User: How can an antibody grip a surface where exposed aromatic and aliphatic side chains lie among acidic and polar ones? The target is the carrier domain of the polyketide synthase PksJ from Bacillus subtilis, and the binder is an Fv.

Target sequence: TSPKNIQDTVFTIWQEVLKTSDIEWDDGFFDVGGDSLLAVTVADRIKHELSCEFSVTDLFEYSTIKNISQYITEQR

Starting Fv: VH: QVQLQQSGPRLVRPSQTLSLTCAISGDSVSSANILWSWIRQSPSRGLEWLGRTLFALQWYNDYAVSVKSRITVNPDTSRNQFTLQLNSVTPEDTALYYCARMEFLGGKLVFSYWGQGTLVTVSS VL: QSALTQPASVSGSPGQSITISCTGTSSDVRRIDHLSWYQQHPDKAPKVLLYDVSKRPSGVSSRFSGSKSGNTASLTISGLQAEDQADYHCSSPALKDAIVFGGGTKLTVL

Here is the predicted structure of the unmutated complex.
């Protein structure tokens, strides 16, 4: 999976879960309407759609689309 | 405003379990977007992050590789505190132990509030 | 053997500028884009000085600044003052552990 595909997938997951396209890729998840409940959904979707190890604690640590995508890329 | 008060024994024998408590005032251990960590400090290893807990529909824990087989961090909502349990200690676990609150600043988790520190000696 | 390497000590005179480095030296910390700096006075817990390499929390003096080049972050303290004498720790997310700290740097103000 290419880095652009990872970024696009994470963006799409955030867009669908947060119900908005008004997201910059360096925006913090919790700054643009994310909360702990939505974090569980997002982390689960990232884990399964990108076939990677990714948990709720990773979402708290890597809380932007940019950071999440970089973390997943480096993990591979 | 937020304060973290540590308690627990200062001397532990090798092979026993080190148990420390961090009582929270001015916040809730289950607060959204807050993580609660244990960190230790020694002259030989400096600061070492040990583990953390957070509440997101359920409790999640995250532990440092070096202690993962021996550590448990337990939140307690009824007492508004969280504990460290470190099993099978050796003298190498002698350190100054801190609890700390992690919060977001500009989208990045930082350690914003720390307990007073508890020096734990592991000795026969 | 820390994944983040800092010099053990640095010194400077009042009014001067000093720089403390922190380098990611293992595969565990390949990028330092989210590196934080903590100040620790004797017998006190650390206090956050900078996050995301160069960002200052509210209440931290503009005398503290941060930068990076390659995999080395730098904390610069300008207009050095006696109260700046402390230990300074860098910290970063890492691939194996959620968080790692550098070994710490003792700053002496002479």
């Amino acid at each position: 999976t290419s880095p652009k595909n990872i970024q696009d997938t994470v963006f799409t997951i955030w867009q669908e879960v947060l119900k908005t396209s008004d997201i910059e890729w360096d925006d913090g998840f919790f700054d643009v309407g994310g909360d702990s409940l939505l974090a569980v959904t997002v982390a689960d979707r990232i884990k399964h759609e990108l076939s990677c190890e990714f948990s709720v604690t990773d979402l708290f640590e890597y809380s932007t689309i940019k950071n999440i995508s970089q973390y997943i890329t480096e993990q591979r | 405003q937020v304060q973290l008060q540590q308690s627990g024994p200062r001397l532990v024998r090798p092979s026993q379990t080190l148990s420390l408590t961090c009582a929270i005032s001015g916040d809730s251990v289950s607060s959204a977007n807050i993580l609660w960590s244990w960190i230790r400090q020694s002259p030989s290893r400096g600061l070492e992050w040990l583990g953390r807990t957070l509440f997101a529909l359920q409790w999640y824990n995250d532990y440092a590789v070096s202690v993962k087989s021996r550590i448990t961090v337990n939140p307690d909502t009824s007492r508004n505190q969280f504990t460290l349990q470190l099993n099978s200690v050796t003298p190498e676990d002698t350190a100054l132990y801190y609890c700390a609150r992690m919060e977001f600043l500009g989208g990045k988790l930082v350690f914003s509030y720390w307990g007073q520190g508890t020096l734990v000696t592991v000795s026969s | 053997q820390s994944a983040l390497t800092q010099p053990a000590s640095v010194s400077g005179s009042p009014g001067q500028s000093i720089t403390i480095s922190c380098t990611g030296t293992s595969s565990d910390v390949r990028r330092i884009d989210h590196l934080s700096w903590y100040q620790q006075h004797p017998d006190k817990a650390p206090k956050v000085l900078l996050y995301d390499v160069s960002k200052r929390p509210s209440g931290v003096s503009s005398r503290f600044s941060g930068s990076k080049s390659g995999n080395t972050a730098s904390l610069t303290i300008s207009g050095l003052q006696a109260e700046d004498q402390a230990d300074y720790h860098c910290s970063s997310p890492a691939l194996k552990d959620a968080i790692v700290f550098g070994g710490g740097t003792k700053l002496t103000v002479l």

Reply: It has to cover the nonpolar groups while leaving the polar ones with water or a partner. Every structure and binding outcome here comes from computation rather than measurement. Numbering is sequential along each chain; binder residues carry VH or VL, and the others belong to the target.

User: VL A94, in CDR-L3, makes a backbone hydrogen bond to target Y62. Would VL A94S make the binder better?

Reply: Probably not; it looks worse than the start, which remains the working design. No reliable pose emerges, so contacts cannot explain why.

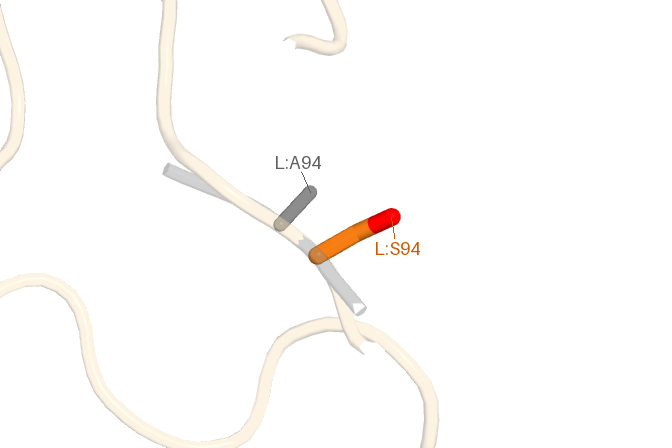
VL A94S, with the old side chain gray and the new orange; target residues, blue in other close-ups, are too distant to appear. Dashes in these pictures mark polar contacts in a single prediction; the text follows the consensus of the predictions, so the two can differ.

User: VL I99, also in CDR-L3, only grazes E61. Does VL I99R show enhanced affinity over the working design?

Reply: Yes, predicted affinity is enhanced, and the substitution is kept. Arginine forms a salt bridge with E61, probably helping by giving this carboxylate another positive partner alongside VH R52.

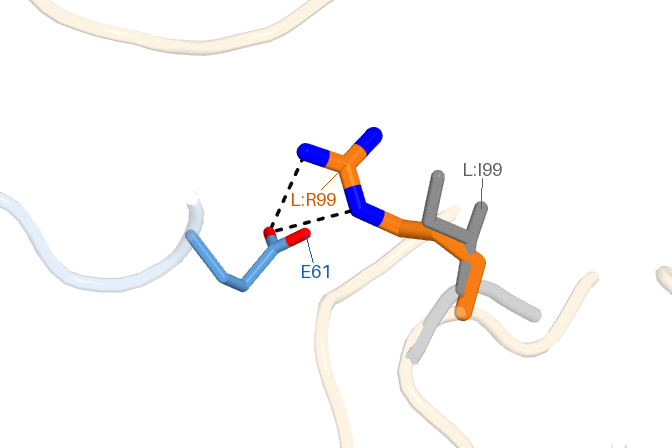
VL I99R with target E61.

User: VH L54, in CDR-H2, rests against T57 and F60. Does VH L54Q lose or gain affinity?

Reply: It is predicted to lose a great deal, and its placement on the target is uncertain. A polar amide may be a poor replacement for leucine against a phenyl ring.

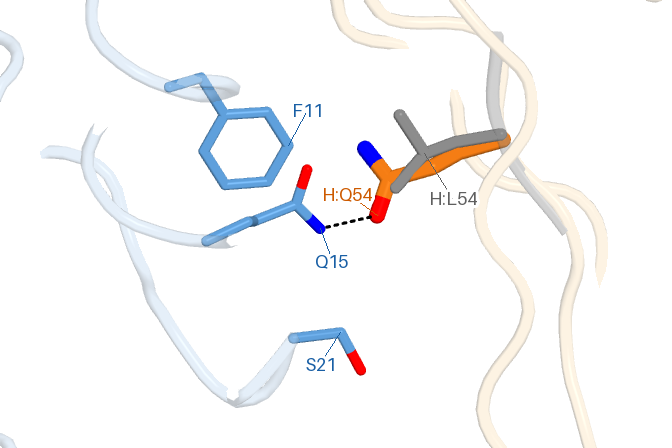
VH L54Q, with the old binder overlaid on the new pose and target F11, Q15 and S21 drawn.

User: VH G107, in CDR-H3, hydrogen-bonds through its backbone to S63, as VL A94 does to Y62. Would you expect VH G107T + VL A94S to loosen the hold?

Reply: No, the predicted hold is far tighter, and this candidate becomes the working design. Threonine keeps the S63 bond and adds packing against T64. Serine scarcely reaches Y62, and VL H34 loses its hydrogen bond to N67. Since serine alone fares worse in the starting design, threonine is a plausible source of the gain, but it is never tested alone, so the credit stays with the pair.

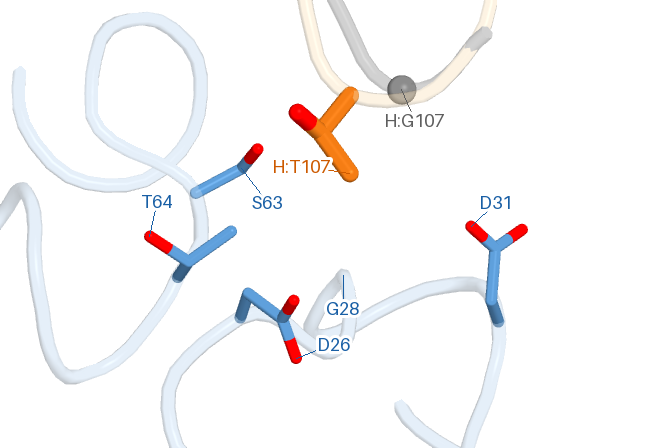
VH G107T with target D31, S63 and T64.

User: In CDR-H3, VH F104 lies against F30 and F60, while VH T107 meets S63 and T64. Would VH F104H + VH T107N improve the binder?

Reply: Probably not; it looks unchanged, and neither is kept. Both preserve those contacts, and histidine adds a hydrogen bond to the F60 backbone. That bond may only repay the cost of burying a polar ring, though the two effects cannot be separated.

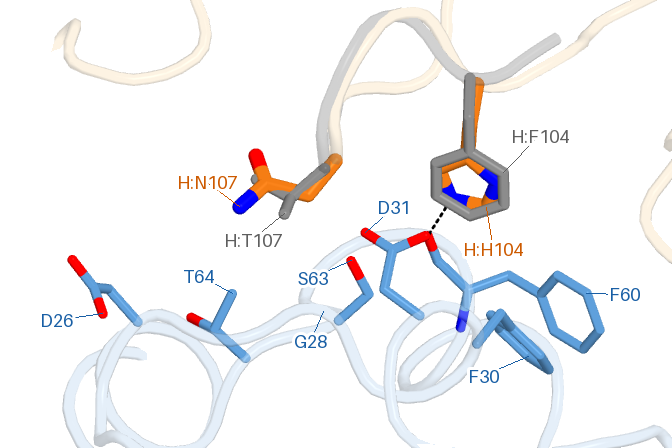
VH F104H + VH T107N with target F30, F60, S63 and T64.

User: VH N33, in CDR-H1, touches F30 and F60, and VH Y60, in CDR-H2, touches V56. Does VH N33W + VH Y60A enhance affinity?

Reply: No, computed affinity is greatly diminished. Tryptophan extends its contacts to D35 and S36, but alanine hardly reaches V56 or T57. The VH T107 bond to S63 and the VL R31 salt bridge to E74 also disappear. Added bulk in one place and lost packing in another may shift the whole interface.

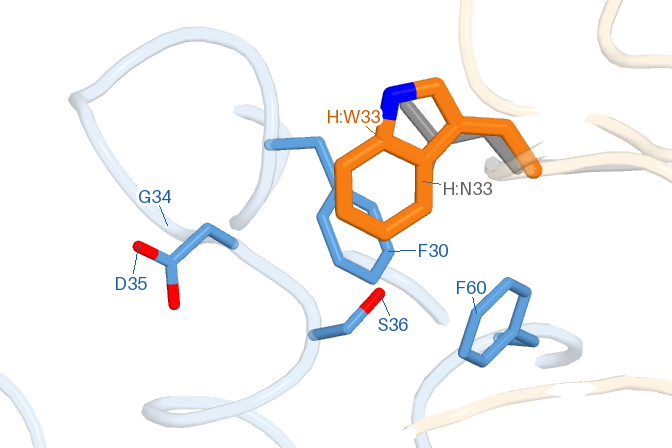
VH N33W with target F30, D35, S36 and F60.

User: VH L57, in CDR-H2, contacts S36 and L37. Tell me whether VH L57Y loses or gains affinity.

Reply: Neither, by prediction, so leucine stays. Tyrosine touches L37 but no longer S36, while VH A56 picks up F60. The larger ring seems to be tolerated without adding useful coverage.

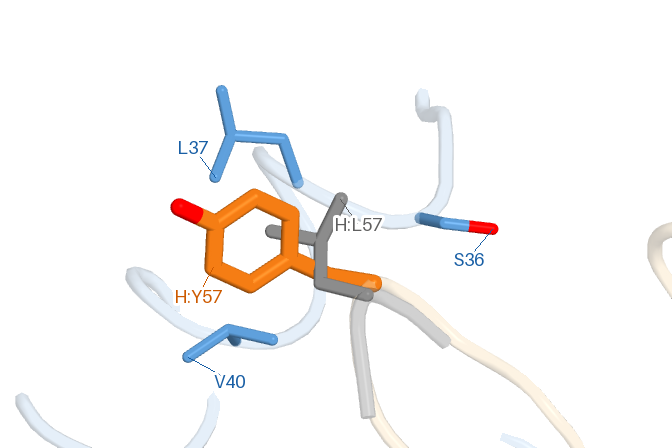
VH L57Y with target S36, L37 and V40.

User: Back at VH N33, against F30 and F60, would you expect VH N33M to loosen the hold?

Reply: No, the modelled hold is unchanged, and asparagine stays. Methionine meets the same rings. Elsewhere, VL R30 gains a salt bridge to E74 and VH T107 loses its S63 bond, changes that may offset each other.

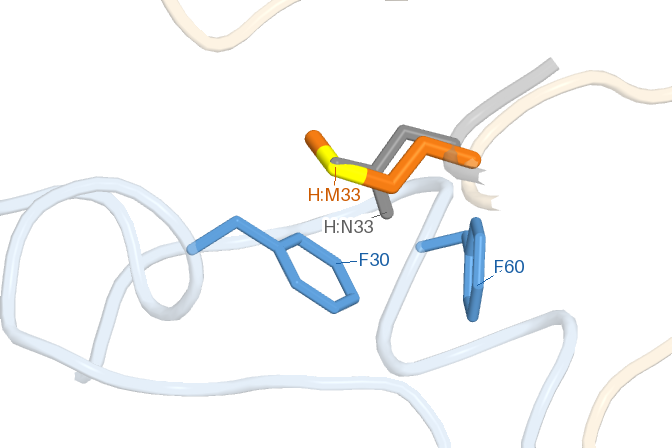
VH N33M with target F30 and F60.

User: VL R99 forms a salt bridge with E61. Would VL R99Y make the binder better?

Reply: Probably not; it looks worse. Tyrosine lies against E61 and hydrogen-bonds to it, while framework residue VH D62 loses its bond to T57. Although VH K108 now pairs with E61, arginine outperforms both tyrosine and isoleucine, suggesting that charge matters at this particular position.

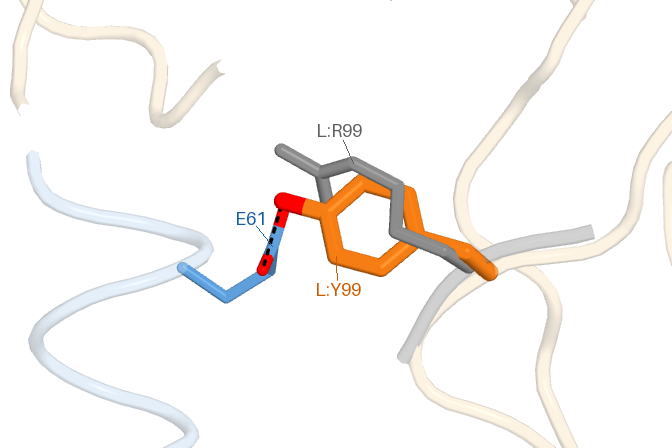
VL R99Y with target E61.

User: VL R31, in CDR-L1, hydrogen-bonds to Q70 and forms a salt bridge with E74. Does VL R31Q show enhanced affinity?

Reply: No, predicted affinity is comparable, and the candidate is set aside. Glutamine touches Y62 and Q70 and hydrogen-bonds to E74, so a positive charge appears dispensable here.

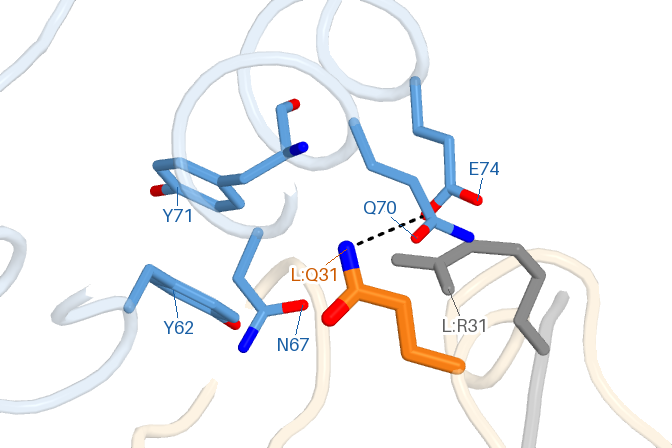
VL R31Q with target Y62, Q70 and E74.

User: Does replacing that same arginine beside Q70 and E74 with a ring, VL R31F, lose or gain affinity?

Reply: It gains slightly in the prediction and joins the working design. Phenylalanine packs against Y62, Q70, Y71 and E74, while VL R30 takes over the E74 salt bridge. The likely benefit is covering the target tyrosines without leaving the acid unpaired.

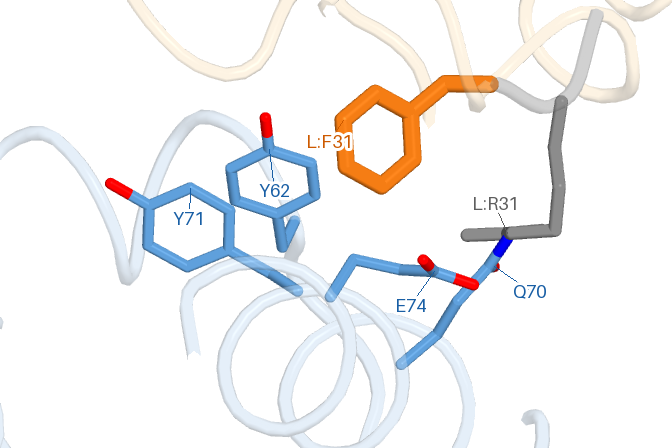
VL R31F with target Y62, Q70, Y71 and E74.

User: VH Y60 sits against V56. Would you expect VH Y60S to loosen the hold?

Reply: Yes, it is expected to loosen. Serine only brushes V56 and T57, and is probably too short and polar to cover the valine.

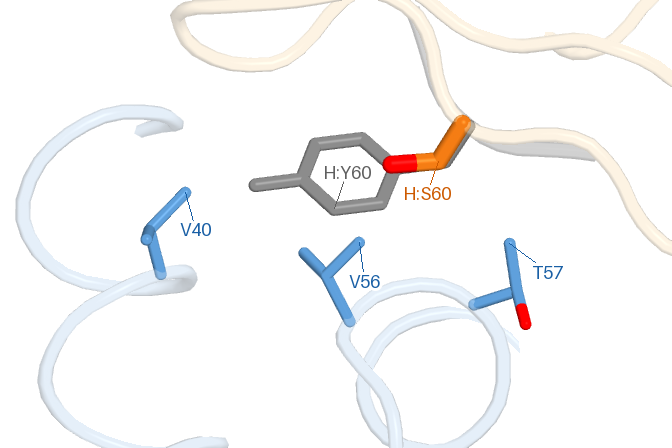
VH Y60S with target V40, V56 and T57.

User: VL H34, in CDR-L1, touches N67. Would VL H34K be an improvement?

Reply: Probably not; it looks about the same, so histidine stays. Lysine contacts Y62 and N67 and hydrogen-bonds to Q70, but VL F31 loses touch with Y62. The neighbours may simply be trading contacts.

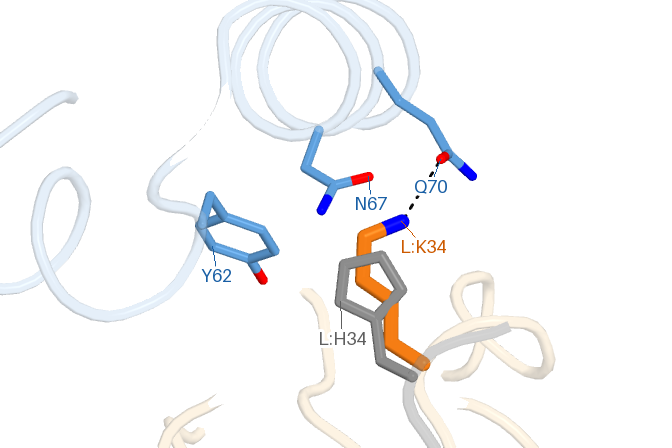
VL H34K with target Y62, N67 and Q70.

User: VH F104 rests on F30 and F60. Does VH F104L show enhanced affinity over the working design?

Reply: Yes, predicted affinity is slightly enhanced, and leucine is carried forward. It touches both rings, while VH L35 gains contact with T57, VH L54 with V56, and VH Y60 with V40. A smaller side chain that remains nonpolar may let these loops settle closer.

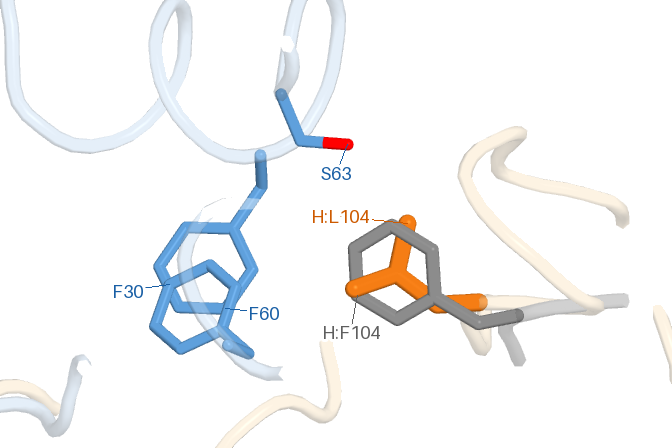
VH F104L with target F30, F60 and S63.

User: VH L54 now contacts V56, T57 and F60. Is affinity lost or gained with VH L54Y?

Reply: The prediction is a large loss. Tyrosine keeps those contacts and even hydrogen-bonds to the side chain and backbone of T57. However, VH L35 loses its packing against T57, VH Y60 against V40, and VH T107 against T64. Taken with the glutamine result, this suggests a space that needs both modest size and nonpolar character.

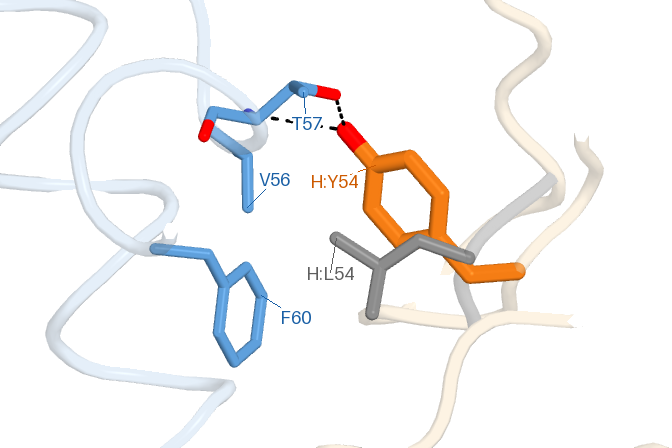
VH L54Y with target V56, T57 and F60.

User: VL F31 covers Y62, Q70, Y71 and E74. Would you expect VL F31L to weaken the grip?

Reply: No, the computed grip is unchanged, and phenylalanine stays. Leucine reaches the same residues, which suggests that nonpolar packing matters more here than aromaticity.

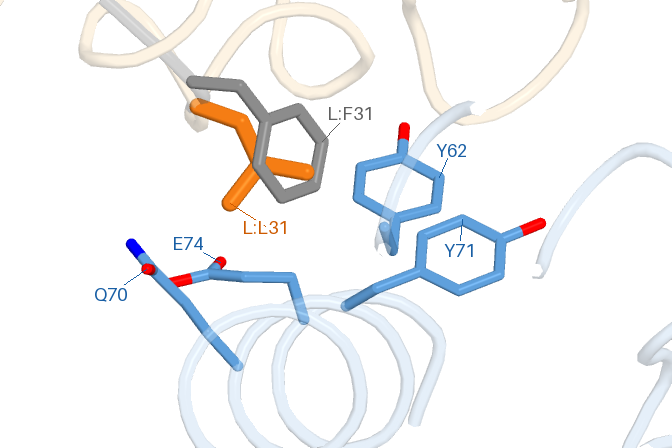
VL F31L with target Y62, Q70, Y71 and E74.

User: VH Y60 now lies against V40 and V56. Would VH Y60L make the binder better?

Reply: Probably not; it looks unchanged and is not kept. Leucine gives up V40 but, unlike serine, still covers V56, which appears to be enough.

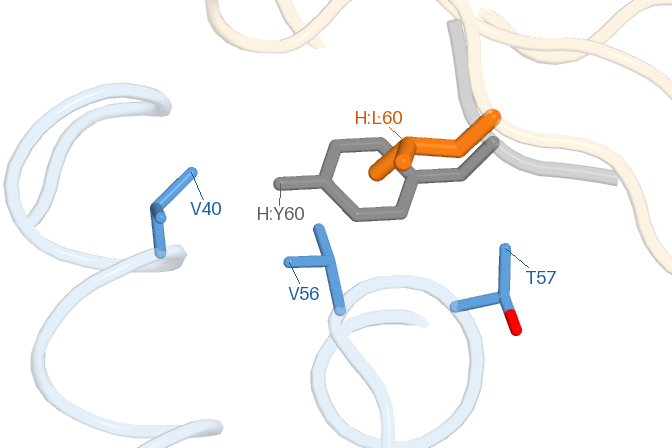
VH Y60L with target V40, V56 and T57.

User: Which candidate is best overall?

Reply: The one carrying VH F104L + VH G107T + VL R31F + VL A94S + VL I99R. It is predicted to bind far better than the start, with a confidently modelled interface.

Its sequence: VH: QVQLQQSGPRLVRPSQTLSLTCAISGDSVSSANILWSWIRQSPSRGLEWLGRTLFALQWYNDYAVSVKSRITVNPDTSRNQFTLQLNSVTPEDTALYYCARMELLGTKLVFSYWGQGTLVTVSS VL: QSALTQPASVSGSPGQSITISCTGTSSDVRFIDHLSWYQQHPDKAPKVLLYDVSKRPSGVSSRFSGSKSGNTASLTISGLQAEDQADYHCSSPSLKDARVFGGGTKLTVL

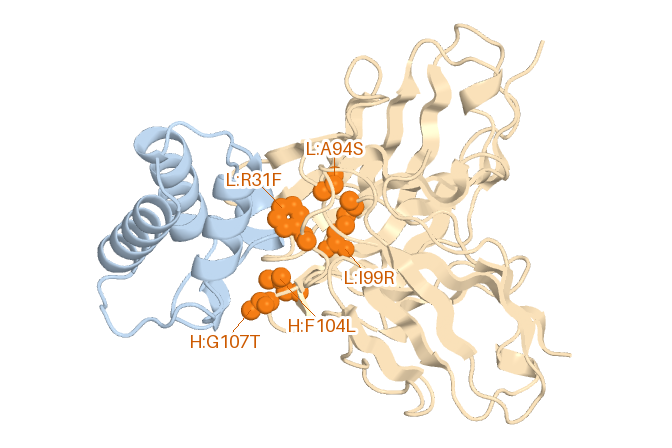
The whole final complex, with the target pale blue, the binder pale orange and side chains that differ from the start as orange spheres.

User: What does this target want from a binder?

Reply: The predictions favor nonpolar cover over F30, V56 and F60: leucine at VH 54, leucine by a slight margin at VH 104, and a sizeable side chain such as tyrosine or leucine at VH 60. They favor positive charge at E61, supplied by VL R99 alongside VH R52. Around Y62 and Y71, phenylalanine or leucine suits VL 31, with VL R30 pairing with E74. VH T107, against S63 and T64, is favored in combination with VL S94.

They disfavor glutamine or tyrosine at VH 54, a very small residue at VH 60, loss of the charge at VL 99, and the pair VH N33W + VH Y60A. An extra hydrogen bond is no assurance of better predicted binding, especially when neighbouring packing is lost.